# A minibinder against a bacterial HicB-like antitoxin

The target is a bacterial protein containing a HicB-like antitoxin domain: MKFQVIFVFDSEYQGYVAEVPELPGCVSQGKTLDEAVENIKDAIKGYLYVQEKHGKPYQKKESQSFIGEVVI

The starting binder has 87 residues: PSATVKLAVSIFLIYLDKIKKSDDPSKVVEDFREALKAKPAISEKMQTAGYLFAKTAARKISQTGDGGLSVDEWRDLFVYKMERAEQ

Predicted complex (target, then binder):
């Protein structure tokens, strides 16, 4: 299973906040990027578990999407 | 959930309701952070995890009205976050 994850350095926390755009409320954090990566993997498992309990089991998607940046 | 997690969850639910009704959700999130800090049983790790979760929740709710989740889903996700942070 693959998920897109956004990592943002939070200056107040002084670490990385990670969230999964396709999974609302799936968020985690870590003082290092490696820690944030491990923690968001755990958060995804918890999110999928909670959603399954609420009758919303994750359905694997076969669609193309991308995240990009533009310079102005 | 432990008694500490139940305490954090009860606080979260009060402030989640305020986020949905507030003209200034960022202020509500800061008040939530202070409410967690005021409880000695809630560790710094739990305070940080709870605060960052609430910041994300407030942003999603501001964008969509309910953040894409029911109150019960928000509660259960917060329980999961607090249990992981308590360990």
């Amino acid at each position: 299973m693959k998920f897109q994850v956004i990592f943002v350095f939070d200056s107040e926390y002084q670490g990385y906040v990670a969230e999964v755009p396709e999974l609302p409320g799936c968020v985690s954090q870590g003082k290092t990027l490696d820690e944030a990566v491990e923690n968001i993997k755990d958060a995804i498992k918890g999110y999928l578990y909670v959603q399954e309990k609420h009758g919303k089991p994750y359905q694997k998607k076969e669609s193309q999407s991308f995240i990009g940046e533009v310079v102005i | 959930p432990s008694a500490t997690v139940k305490l954090a969850v009860s606080i979260f639910l009060i402030y989640l309701d305020k986020i949905k009704k507030s003209d200034d959700p960022s202020k509500v999130v800061e008040d939530f952070r202070e409410a967690l800090k005021a409880k000695p049983a809630i560790s710094e790790k739990m305070q940080t995890a709870g605060y960052l979760f609430a910041k994300t929740a407030a942003r999603k709710i501001s964008q969509t009205g309910d953040g894409g989740l029911s109150v019960d889903e928000w509660r259960d996700l917060f329980v999961y976050k607090m249990e992981r942070a308590e360990q």

The site runs from the target's acidic Asp10, Glu12 and Glu19, across Pro24, Gly25 and Val27, to a helix bearing Asp42, Gly46, Tyr47, Val50, Gln51 and His54. The binder's third helix lies over the acidic side, and its fourth meets the target helix.

However plausible, the structures and binding effects described here are computed predictions, not measurements. Every change is made in the binder, and each design is built from and compared with the current lead, initially the starting sequence.

## The flanks of the site

R59E with Y80L is predicted to weaken binding. Binder Arg59 forms a salt bridge with target Glu19, whereas glutamate finds no lasting partner. Binder Leu80 rests against target Gly46 and Val50 but lacks tyrosine's hydrogen bonds to target Asp42. Either loss could contribute, and the current lead stays.

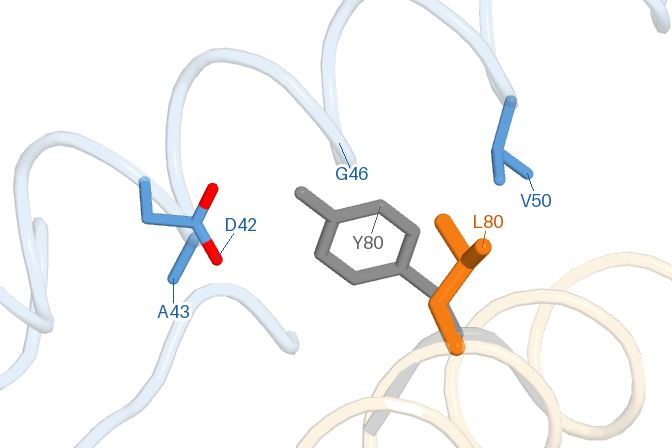
Y80L is shown with the old side chain gray, the new one orange, and target Asp42, Ala43, Gly46 and Val50 blue. Dashes in these pictures mark polar contacts in a single prediction; the text goes by what most predictions agree on, which may be fewer bonds.

R59D with L69I comes out far behind in the prediction. The original residues pair with target Glu19 and lean on target Pro24, respectively, but the altered binder cannot be placed reliably. An acid facing Glu19 is a plausible liability, though no new contacts can confirm it.

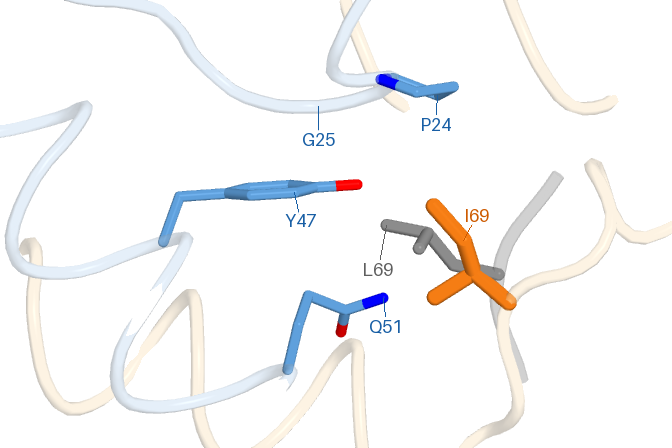
L69I is shown near target Pro24, Gly25, Tyr47 and Gln51.

E73T with R84K is computed to be strongly unfavorable. Binder Glu73 hydrogen-bonds to target Gln51, lies against His54 and pairs with Lys56; the short, neutral threonine only grazes the target helix. Binder Lys84 keeps arginine's salt bridge to target Asp42 without its packing, so retaining that charge pair does not rescue the design.

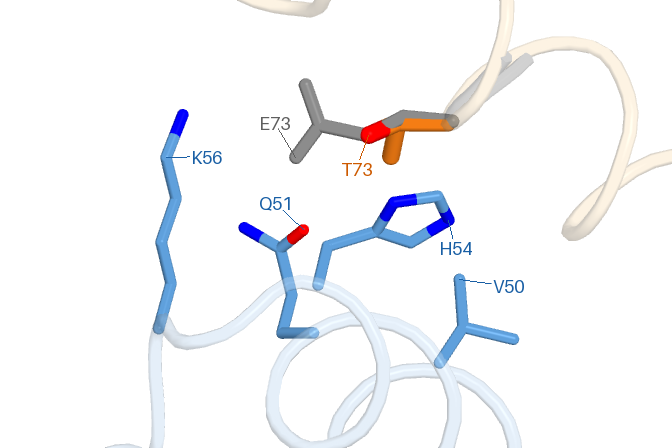
E73T is shown with target Val50, Gln51, His54 and Lys56.

T56V with Y80H makes no appreciable difference in silico, and the current lead is kept. Valine, similar in shape to threonine, still touches target Val27. Binder His80 covers target Gly46 while giving up the hydrogen bonds to Asp42, suggesting that a flat ring over glycine may matter more than those bonds.

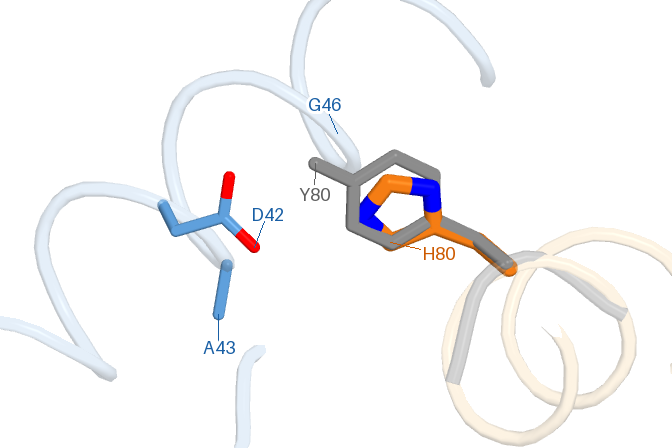
Y80H is shown beside target Asp42, Ala43 and Gly46.

Y51F with L69Q is predicted to weaken binding greatly. Without its hydroxyl, binder residue 51 loses the hydrogen bond to target Glu12. In the binder's loop, Gln69 trades leucine's packing for hydrogen bonds to target Tyr47 and the Pro24 backbone, while binder Glu73 loses its bond to target Gln51. The new bonds apparently fail to repay the losses.

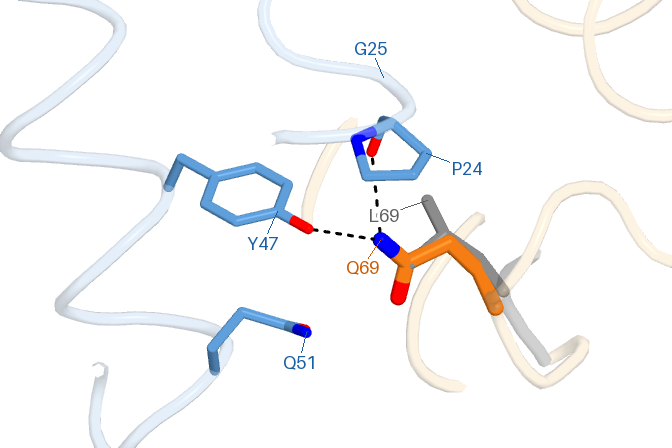
L69Q is shown among target Pro24, Gly25, Tyr47 and Gln51.

## Around target Asp42 and Gly25

Y80N with R84A underperforms by a wide margin in silico. Both original side chains engage target Asp42. Binder Asn80 merely brushes target Gly46 and Val50, and Ala84 holds no contact, so this end of the fourth helix probably loses its anchorage.

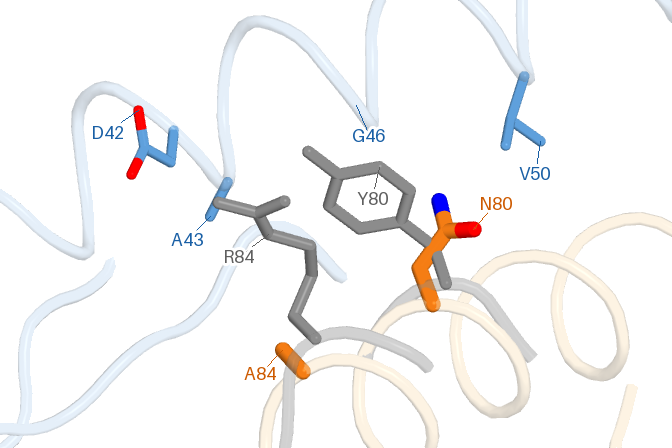
Y80N and R84A are shown with target Asp42, Ala43, Gly46 and Val50.

For R59N with R84V, the computed effect is highly unfavorable. The salt bridges to target Glu19 and Asp42 disappear: binder Asn59 has no stable partner, and Val84 scarcely reaches the aspartate. Shorter, neutral side chains seem poor substitutes opposite these carboxylates.

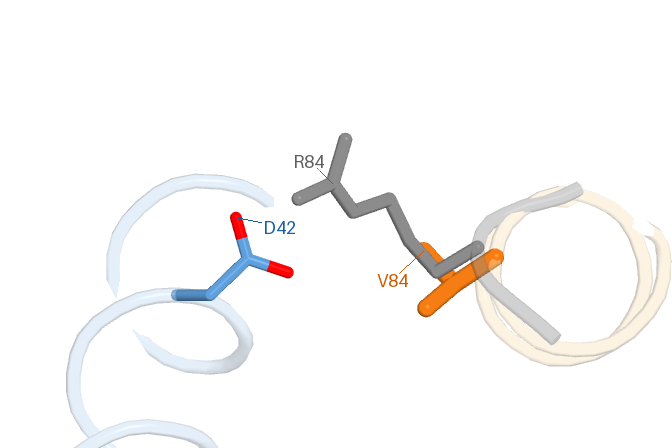
R84V is shown opposite target Asp42.

F53W with L77H falls well behind in the prediction. Binder Trp53 keeps the contact with target Val27 and adds a hydrogen bond to the Gly25 backbone. Binder His77 retains target Tyr47 and Val50 and bonds to Gln51, but leaves Gly25. Packing by binder Leu69, Asp76 and Arg84 also lapses, suggesting that the new rings disturb the surrounding fit.

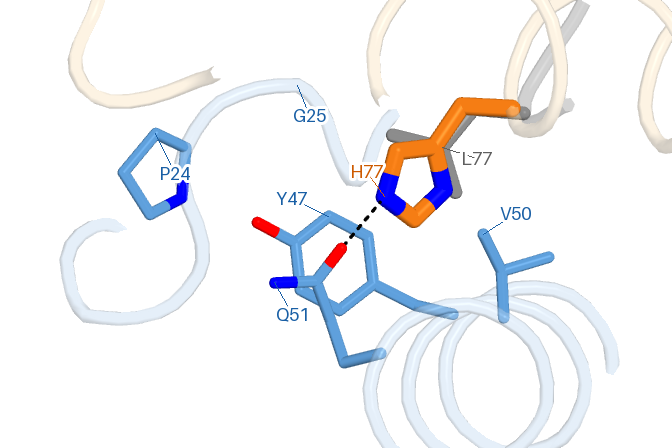
L77H is shown with target Gly25, Tyr47, Val50 and Gln51.

K55I with R84F is predicted to weaken binding sharply. Hydrophobic side chains replace the cations that pair with target Asp10 and Asp42. Lost charge complementarity is a reasonable explanation, although the modelled arrangement is too uncertain to reveal new contacts.

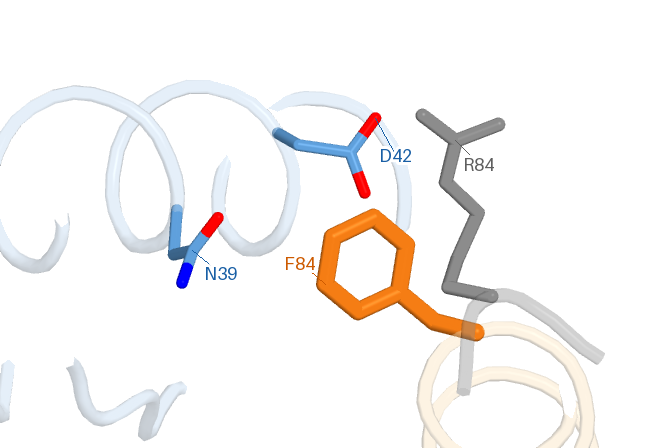
R84F is shown near target Asn39 and Asp42.

W74T with L77W also underperforms severely in silico. Binder Trp74 and Leu77 both cover target Gly25, with the leucine extending to Tyr47 and Val50. Shrinking one and enlarging the other may spoil this fit, but no dependable binding geometry emerges. The starting sequence remains the current lead.

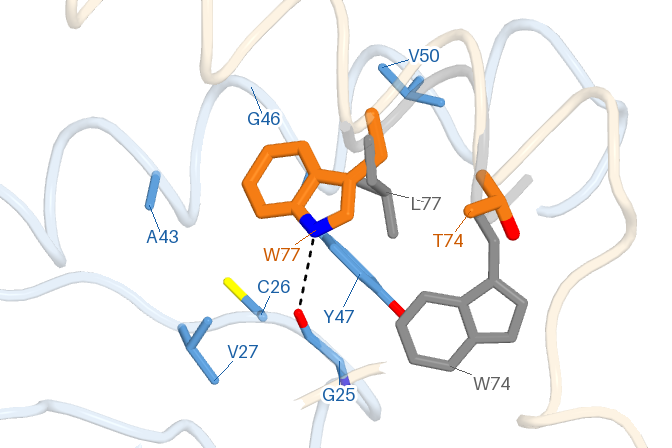
W74T and L77W are shown with target Gly25, Val27, Tyr47 and Val50.

## The acidic edge and the opposite rim

Y51R with K81Q is predicted to strengthen binding, and both changes enter the current lead. Where tyrosine offers a hydrogen bond to target Glu12, binder Arg51 forms salt bridges with Asp10 and Glu12. Binder Gln81 keeps lysine's bond to the target Val27 backbone but drops that to Ser28, and binder Thr56 loosens from Val27. The added charge pairing plausibly outweighs these losses, though neither change is tested alone.

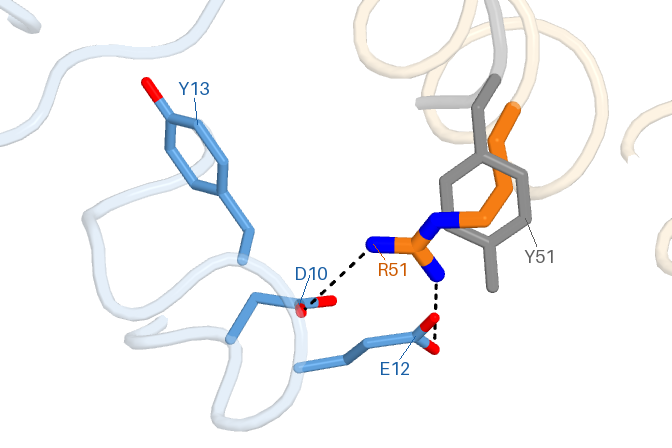
Y51R is shown beside target Asp10, Glu12 and Tyr13.

F53I with E73R comes out far behind this lead in the prediction. The changes remove the ring covering target Gly25 and Val27 and reverse the charge facing target Lys56. Poorer packing and repulsion are both possible, but the binder's placement is too doubtful to tell.

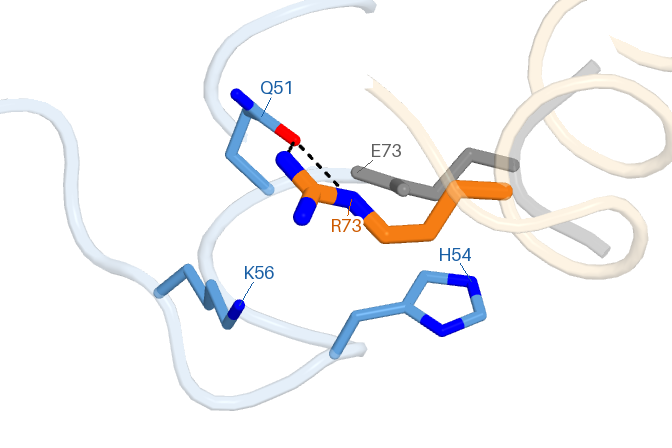
E73R is shown with target Gln51, His54 and Lys56.

A49Y with L69R is computed to be very unfavorable. Both original residues touch the target only lightly. Binder Tyr49 now lies along target Val27 to Gln29, and Arg69 hydrogen-bonds to target Tyr47 and Gln51. However, the binder shifts, losing the salt bridge from Arg51 to target Glu12 and the contact of Thr48 with target Tyr13. Local gains seem to come at the expense of overall fit.

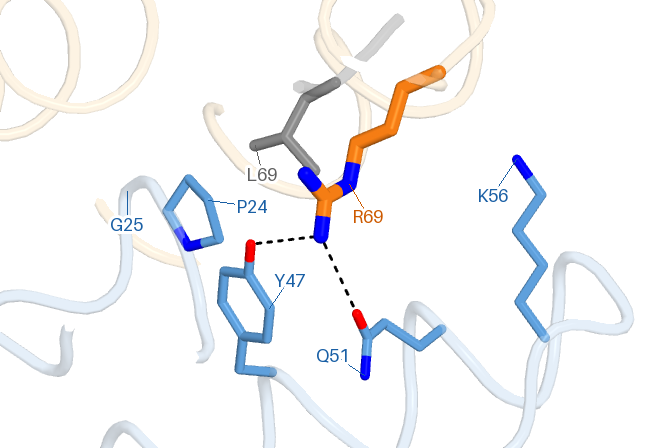
L69R is shown near target Pro24, Tyr47, Gln51 and Lys56.

## Along the binder's fourth helix

R51Y with L77V underperforms in silico. The restored tyrosine only skims target Glu12, and the salt bridges from position 51 are gone. Binder Val77 still meets target Tyr47 and Val50 but no longer reaches Gly25. The result fits a useful role for Arg51, although the smaller valine may share the cost.

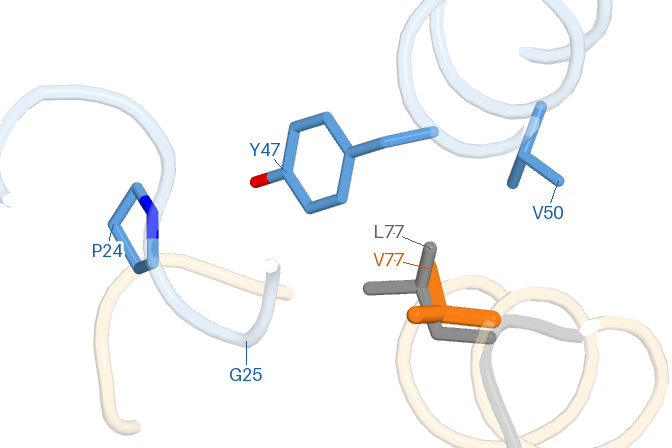
L77V is shown with target Pro24, Gly25, Tyr47 and Val50.

E73T with Y80I is predicted to weaken binding substantially. Threonine again forfeits the polar links to target Gln51 and Lys56, while isoleucine touches target Gly46 but releases Asp42. Both designs containing E73T fare poorly, which implicates that change without isolating it.

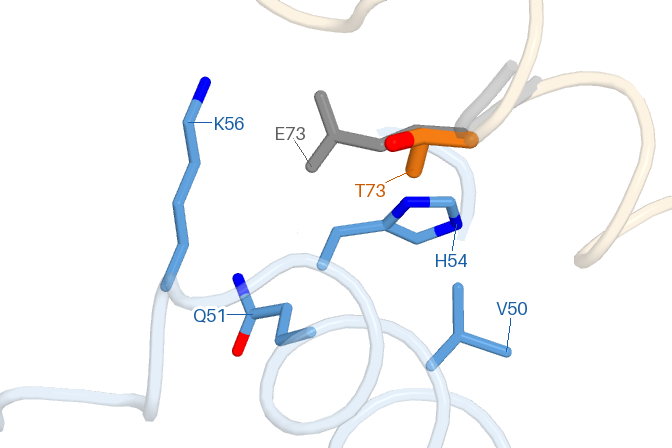
E73T is shown facing target Val50, Gln51, His54 and Lys56.

With W74H and Q81F, the design lands far behind in the prediction. Binder His74 fails to maintain tryptophan's contact with target Gly25. Binder Phe81 settles against target Cys26 and Ala43 but cannot hydrogen-bond to the Val27 backbone. Farther away, binder Lys55 loses its salt bridge to target Asp10, hinting at a wider disturbance. The current lead still carries only Y51R and K81Q.

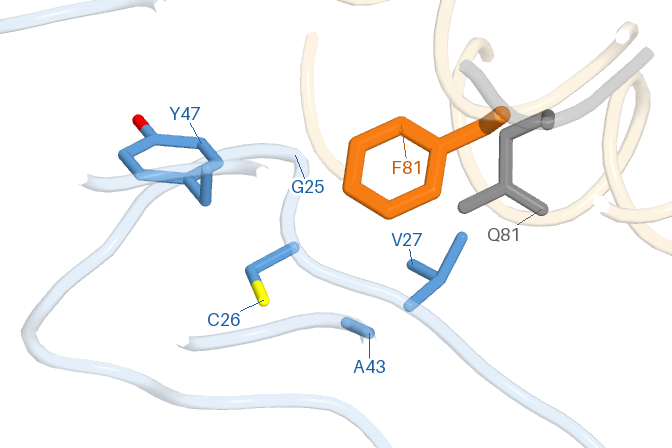
Q81F is shown among target Cys26, Val27, Ala43 and Tyr47.

## The third helix and the target's strands

T56N with K60R is computed to be favorable, and both changes are carried forward. The outgoing threonine and lysine make only glancing contacts in the lead. Binder Asn56 hydrogen-bonds to target Glu19 and rests on Val27. Binder Arg60 forms a salt bridge with target Glu19, bonds to the backbone of Val20 and Pro21, and lies against Pro21 and Pro24. The amide and the broad guanidinium group appear well suited to this cluster of hydrogen-bond acceptors.

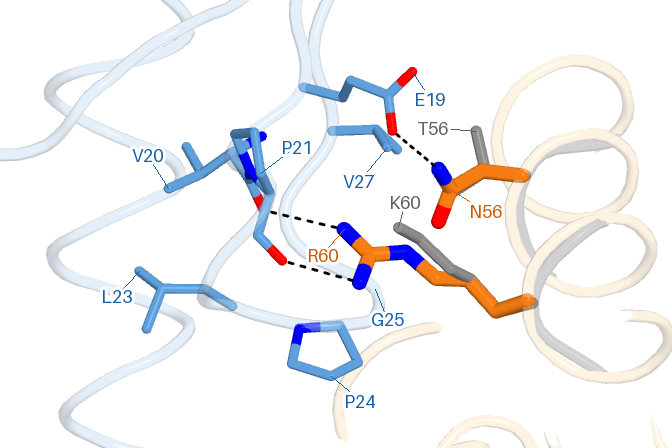
T56N and K60R are shown with target Glu19, Val20, Pro21, Pro24 and Val27.

L52F with K55R outperforms the current lead in silico and replaces it. Binder Phe52 keeps leucine's contacts with target Val17 and Gln29 and extends to Asp10 and Tyr13. Binder Arg55 preserves the salt bridge to target Asp10, and Thr48 gains contact with target Gln29. Wider coverage by the ring may explain the gain, but the arginine could also contribute.

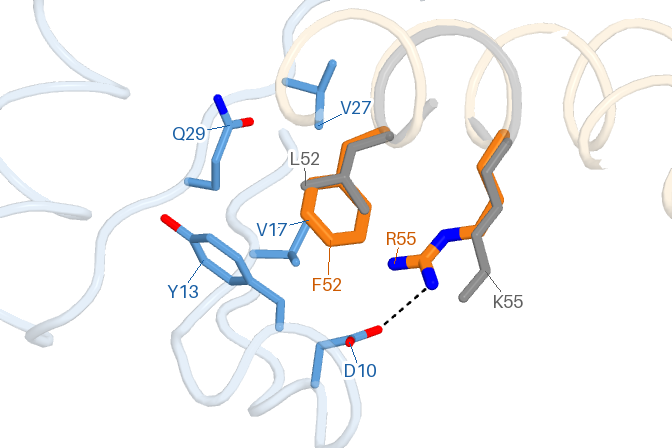
L52F and K55R are shown with target Asp10, Tyr13, Val17 and Gln29.

## The whole interface

The best design combines Y51R, L52F, K55R, T56N, K60R and K81Q: PSATVKLAVSIFLIYLDKIKKSDDPSKVVEDFREALKAKPAISEKMQTAGRFFARNAARRISQTGDGGLSVDEWRDLFVYQMERAEQ

It comes out far ahead of the starting binder in the prediction, and its interface is modelled with confidence. Here binder Arg60 holds the target backbone at Val20 and Pro21 without its earlier salt bridge, leaving target Glu19 to binder Asn56 and Arg59.

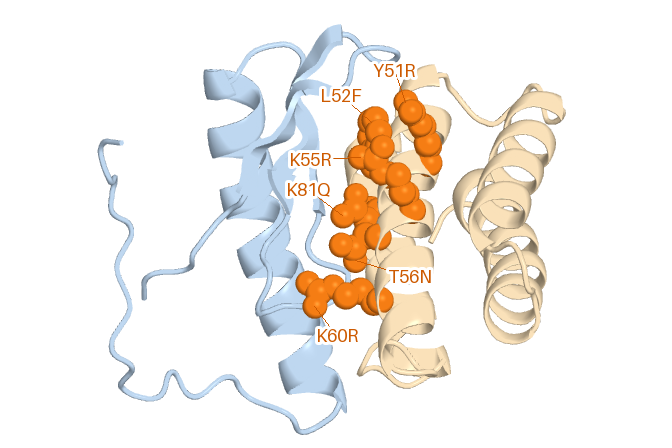
The final complex is shown with the target pale blue, the binder pale orange, and side chains that differ from the start as orange spheres.

The predictions favor a binder that meets the target's acids with long, positive side chains: arginines at 33, 51 and 55 for target Glu12 and Asp10, at 59 for Glu19, and at 84 for Asp42. The opposite rim calls for acids, with binder Glu73 and Asp76 facing target Lys56 and Lys53. Exposed target backbone is best served by hydrogen-bond donors, here binder Asn56, Arg60 and Gln81.

For packing, the favored binder has phenylalanines at 52 and 53 over the target's strands, Leu69 and Trp74 at the target's Pro24–Gly25 loop, and Leu77 against target Tyr47 and Val50. A ring at 80, tyrosine or possibly histidine, covers target Gly46.

Because the changes come in pairs, these individual preferences remain inferences. The predictions disfavor designs that neutralize or reverse the paired charges, resize the central residues at 53, 74 and 77, or gain new contacts while displacing established ones.